# Designing a minibinder for a DUF4254 protein

The target is a DUF4254 domain-containing protein from Actinomycetes.

Target sequence: MLLTHLDSETEPAGGEPGRVVSVARRLRAHHDEQWQAEDLSRDAADDDAVVAKVKRRIDGMNVERSRMFDELDAWLSGELVQNPDAAPHTETIGSVVDRICIAWVRADRLSRKPNAEAMAVAARRQLTELAAAYDQLVSEVLTGRRRVPDWRALKSYGAGDDRG

Starting binder: DEEDEAQEELQKKMREIAKNADKMSFEEIQEKFKKAFEEYLEKTGKEDDAYSKKNFNLLKYLSFGFLIFLLKRFDDDD

Folding the sequences together gives this model.
């Protein structure tokens, strides 16, 4: 029996699992699209108009990327209870998930690229190292031995504070 | 100390679940994470800590093993 590729049908039911899956899917798709855009920019390096258009597209994608992992961090701020006395970490969990998605796309793309075996091996090793560090961070945060920054503390300071 | 040892054992179990994630159903993965975290809470005496109780439900969805399971599943659909 052939499984369908419909995202809404393959997601876990709504709620907590669906939110993590939704954010991870969108971040992976975003970084895959960004990889393609960077390739296009390099392939068309002789055409200034194309390069400029691709750069504006990439800039727009970077704004949307921040919103995607902020969505995960906003959800976690309501679900996660942190120990205020724990050792601080420098990044939010959403930021680290974003970093993992970048590394995953890089390893995946390089594994399929001709004459890129050494780069593909290095990319897979880098992903493995990030995965181990992420699991350590998550386990320490969830057990109260580490804390991550408030996601709003890392936002633009000009966003205002008057939501009465 | 004993809390450090419990943390290391939890992390080891999380890595073991991640290694075997593609051989298990989602429900089996959830149950193994639940048992690993329950063992941590019991060993450390933290069964009633506010952050331990609320965070219990998050561990199984935030671990890298769960993320690999989800991301690998998307690859299989491609």

Every structure and binding effect here is computed rather than measured.

## The binder's tail and the edge at R145

Does F74L make a worse binder than the starting design, our first reference? F74, in the binder's tail, has no steady target contact. No, predicted binding is about the same. Leucine reaches the target's W104 and D108, but binder Y51 loses target N83, and the edit is dropped.

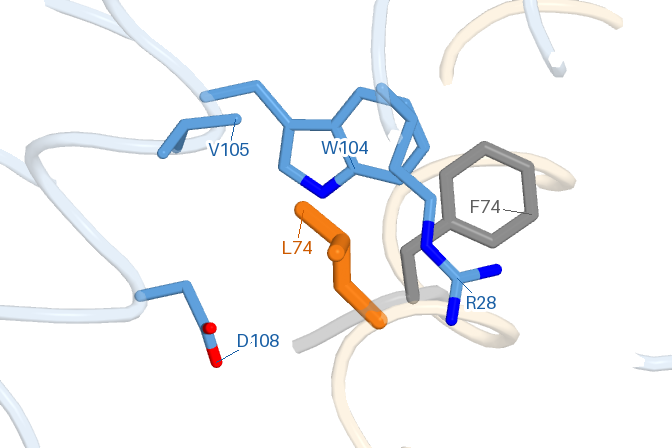
F74L near target R28, W104 and D108, with the old side chain gray, the new one orange and target residues blue. Dashes in these pictures mark polar contacts in a single prediction; the description keeps to bonds found in a majority of the models.

Is binding better with F74W at that same unengaged position? It is predicted to be unchanged. Tryptophan finds no lasting partner either, so the reference stays.

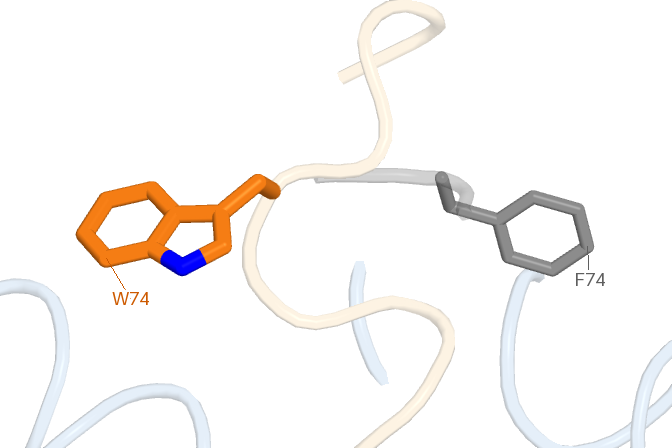
F74W, with no target residue close enough to draw.

Should E3A, Y40L and D75E go into affinity maturation together? Binder E3 forms a salt bridge with target R145, binder Y40 rests on target T143, and binder D75 has no steady contact. No, they are predicted to undermine binding. Leucine keeps the T143 contact, but alanine only grazes R145 and the pose shifts. The lost charge pair is a plausible cause, though this step cannot separate the edits.

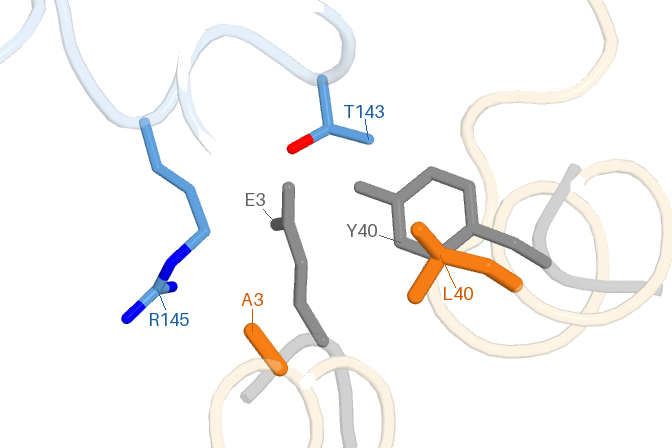
Y40L and E3A beside target T143 and R145.

## The turn into helix 4

Is the S63N design better, worse or equivalent? S63, in the binder's turn before helix 4, holds no steady contact. It comes out equivalent in the prediction. Asparagine merely brushes target D135, binder L67 loses target Y134, and the serine stays.

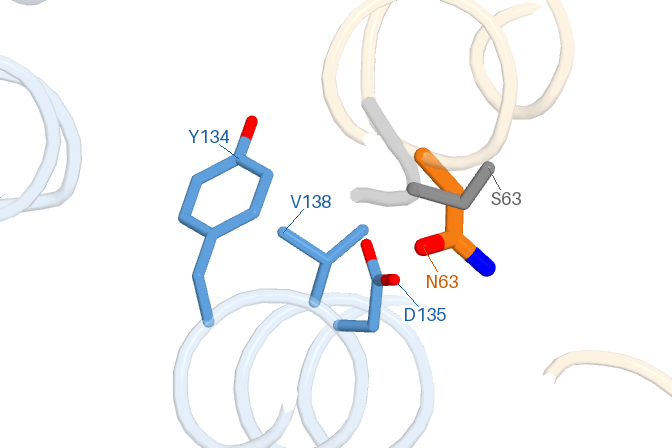
S63N near target Y134, D135 and V138.

Does F64S leave the target more firmly bound? F64 opens the binder's helix 4 and leans on target Y134. Yes, the modelled grip is firmer, and this becomes the reference. Serine sits against target A131 and hydrogen-bonds to D135 through both side chain and backbone. The pose shifts, bringing binder L67, L71 and F74 onto target V97, C101 and A24, respectively. A small polar residue probably suits the aspartate and lets the helix settle where the ring did not.

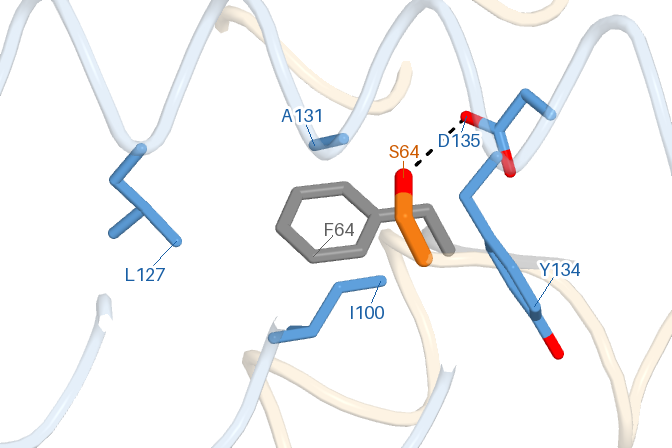
F64S among target A131, Y134 and D135.

## Around V81 and R28

Do Q7F, F26K and Y51M together make a worse binder? In the binder, Q7 hydrogen-bonds to target S139 and T143, F26 skims target E9, and Y51 lies against target V81 and its surroundings, bonding to the backbone of V141 and G144. No, predicted binding is about level, and the reference stands. Phenylalanine trades hydrogen bonds for packing, lysine has no steady partner, and methionine keeps V81 and G144. A tie like this can hide opposing effects.

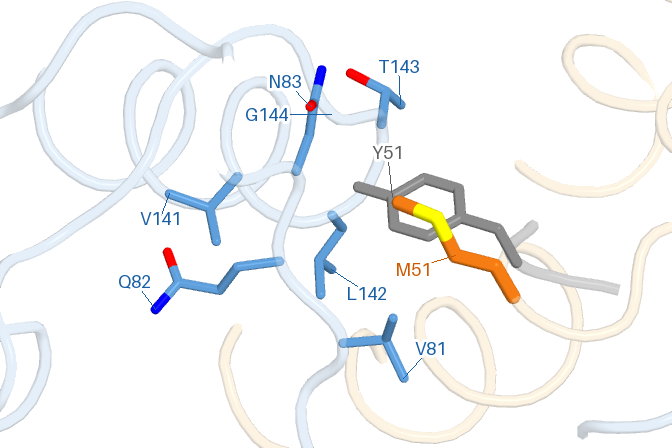
Y51M near target V81, V141 and G144.

Is binding better after F26K, E38N and F74P, or not? Binder F26 skims target E9, E38 has no steady contact, and F74 now lies across target V21, A24, R25 and R28. Better, by prediction, and all three edits are carried forward. Proline touches R28, and its backbone hydrogen-bonds to R25, while K26 and N38 make no lasting contact. Proline may steady the tail by restricting its backbone, but no edit can be credited individually.

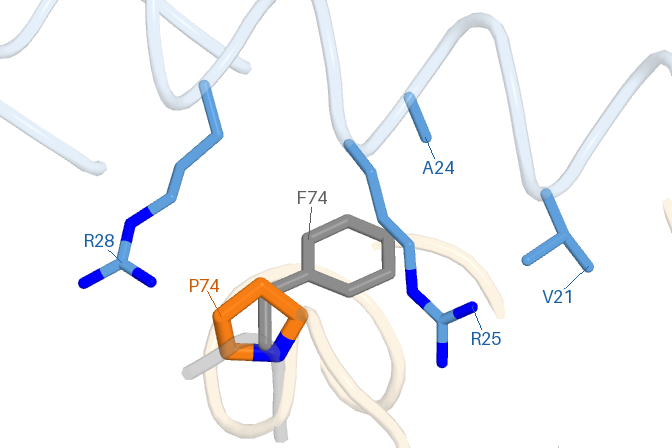
F74P beside target V21, A24, R25 and R28.

Does Y51M alone belong in affinity maturation? In this reference, Y51 on binder helix 3 touches only target V81. Yes, it is predicted to boost binding and joins the reference. Methionine keeps that contact, while binder M14 gains target V138 and binder F33 gains target L142, although a few other contacts go. The flexible side chain may let the helices seat better, but its own contacts don't explain the gain.

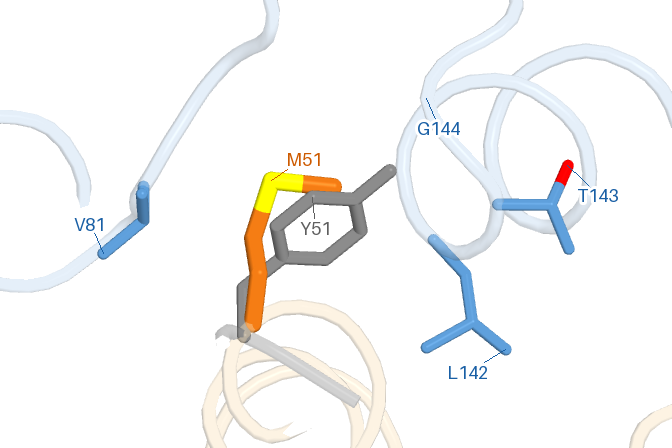
Y51M near target V81, L142, T143 and G144.

## The S139 face and its flanks

How do Q7F, Q11M and M14K compare with the reference: better, worse or equivalent? All lie on binder helix 1, where Q7 bonds to target S139 and T143, Q11 bonds to S139 and touches Q136, and M14 covers D135, V138 and S139. The predicted binding is far worse. Positions 7 and 11 keep packing but lose their hydrogen bonds, lysine retains only a bond to S139, and the pose moves. Swapping the polar and nonpolar roles along this helix seems to mismatch the target.

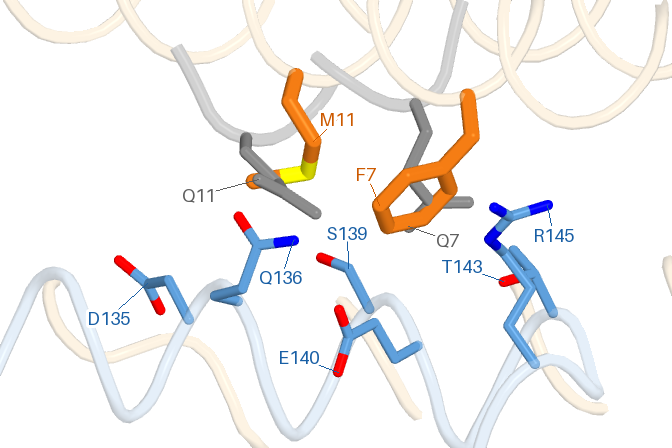
Q7F and Q11M facing target Q136, S139, T143 and R145.

Is the target held more firmly with Q11M, K35E and Y61I? Binder Q11 bonds to target S139, K35 has no steady contact, and Y61 bonds to target E11 while resting on P17 and V20. No, less firmly in the model, so these are set aside. Methionine and isoleucine both pack against the target, and E35 stays unengaged. The pose shifts and the hydrogen bonds from both 11 and 61 disappear, which may explain the decline.

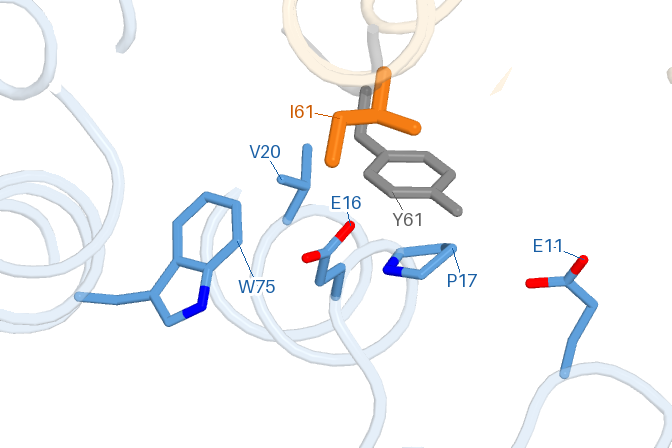
Y61I among target E11, E16, P17, V20 and W75.

Is the binder worse with M14K alone? Binder M14 lies over target D135, V138 and S139. Yes, it is predicted to be far worse. No reliable pose emerges, so there are no new contacts to read. Lysine might look like a partner for D135, but the site probably needs a nonpolar side chain against V138, and burying a charge is costly.

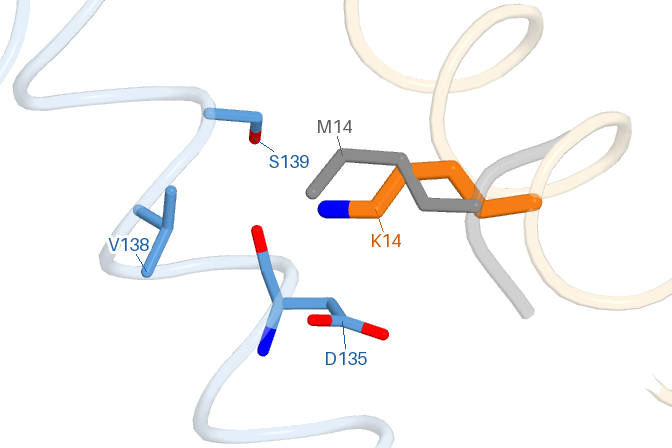
M14K laid onto the earlier pose, beside target D135, V138 and S139.

Does Q7F by itself improve binding, or not? Binder Q7 bonds to target T143 and to both the side chain and backbone of S139, and it touches R145. It does not: predicted binding is far worse. The ring contacts S139, E140, T143 and R145 but cannot replace the amide's hydrogen bonds, which likely anchor helix 1. The earlier tie involving Q7F came on a different reference, where Y51M may have offset the cost.

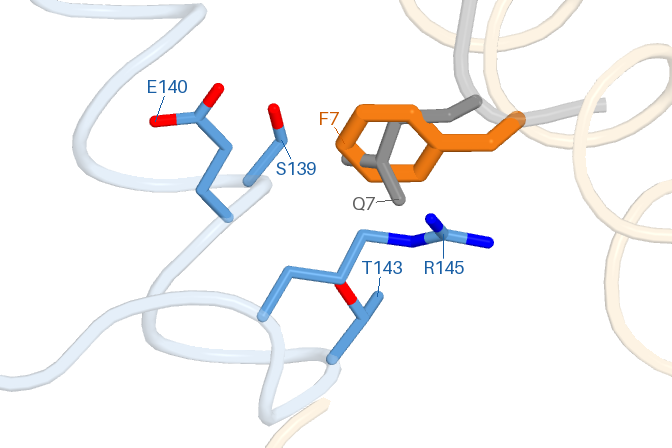
Q7F against target S139, E140, T143 and R145.

Should Q11M on its own go into affinity maturation? Binder Q11 touches target Q136 and bonds to S139. No, it is expected to weaken binding. Methionine keeps the Q136 contact but loses the bond, suggesting that this position also needs a polar tip.

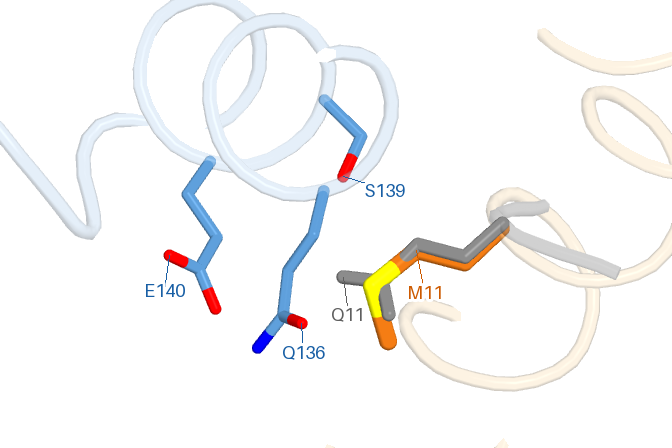
Q11M near target Q136, S139 and E140.

## Beside L142 and P17

Is F37W better, worse or equivalent? F37, on binder helix 2, rests on target L142. The prediction is a worse binder. Tryptophan adds target T143, but binder F33 loses L142 and binder M14 loses target V138. The larger ring may crowd its neighbours out of place.

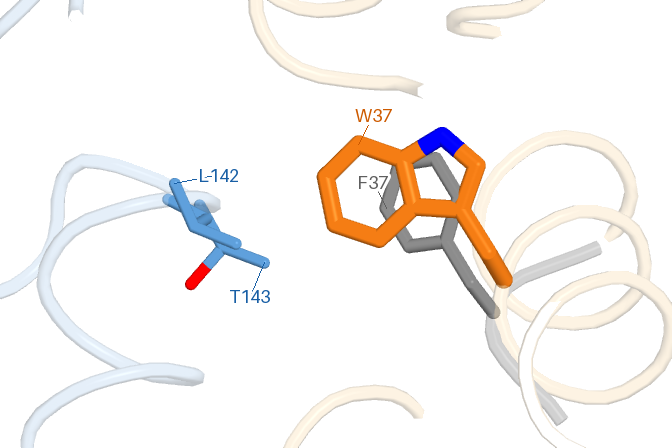
F37W beside target L142 and T143.

Does Y61I alone leave the target more firmly bound? Y61, on binder helix 3, bonds to target E11 and covers P17 and V20. No, far less firmly, according to the prediction. Isoleucine keeps P17 and V20 and adds target W75, but it has no hydroxyl for E11. The pose shifts, and binder F33 and F37 both leave target L142. Tyrosine probably helps position the whole binder. The drop was smaller alongside Q11M and K35E, so these effects do not simply add.

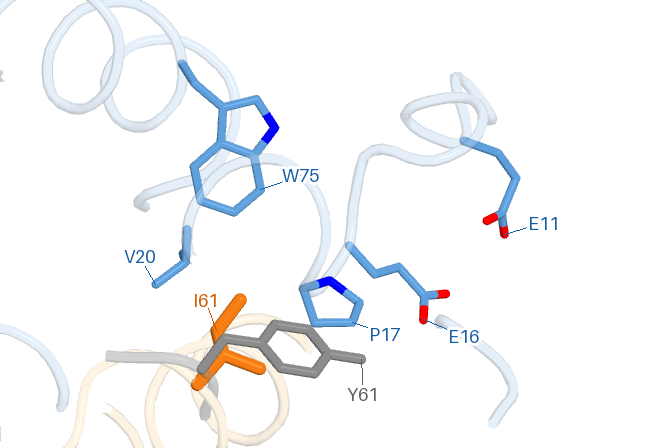
Y61I near target E11, P17, V20 and W75.

## What this target wants

The best design carries F26K, E38N, Y51M, F64S and F74P, and is predicted to bind far better than the start.

Final binder: DEEDEAQEELQKKMREIAKNADKMSKEEIQEKFKKAFNEYLEKTGKEDDAMSKKNFNLLKYLSSGFLIFLLKRPDDDD

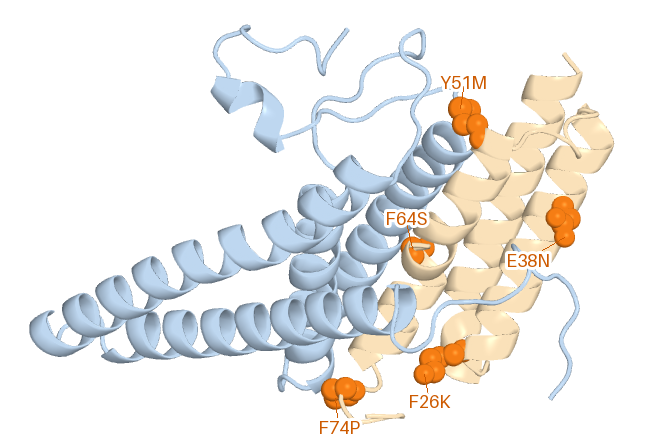
The final complex, with the target pale blue, the binder pale orange and the changed side chains as orange spheres.

The predictions favor polar anchors around a nonpolar core. The anchors are glutamines at binder positions 7 and 11 for target S139, with Q7 also reaching T143; tyrosine at 61 for target E11; and serine at 64 for target D135. An acidic N-terminus complements target R145.

In the core, the models favor methionine at binder 14 against target V138, methionine at 51 against V81, and phenylalanine at 37 against L142. Binder leucines 58, 59, 62, 67 and 71, never varied here, supply further packing. Proline at 74 fits beside target R25 and R28, though it was only tried with other edits.

The changes to avoid, on these predictions, are lysine at binder 14, extra bulk at 37, a return to phenylalanine at 64, and nonpolar replacements at 7, 11 or 61 that trade hydrogen bonds for packing.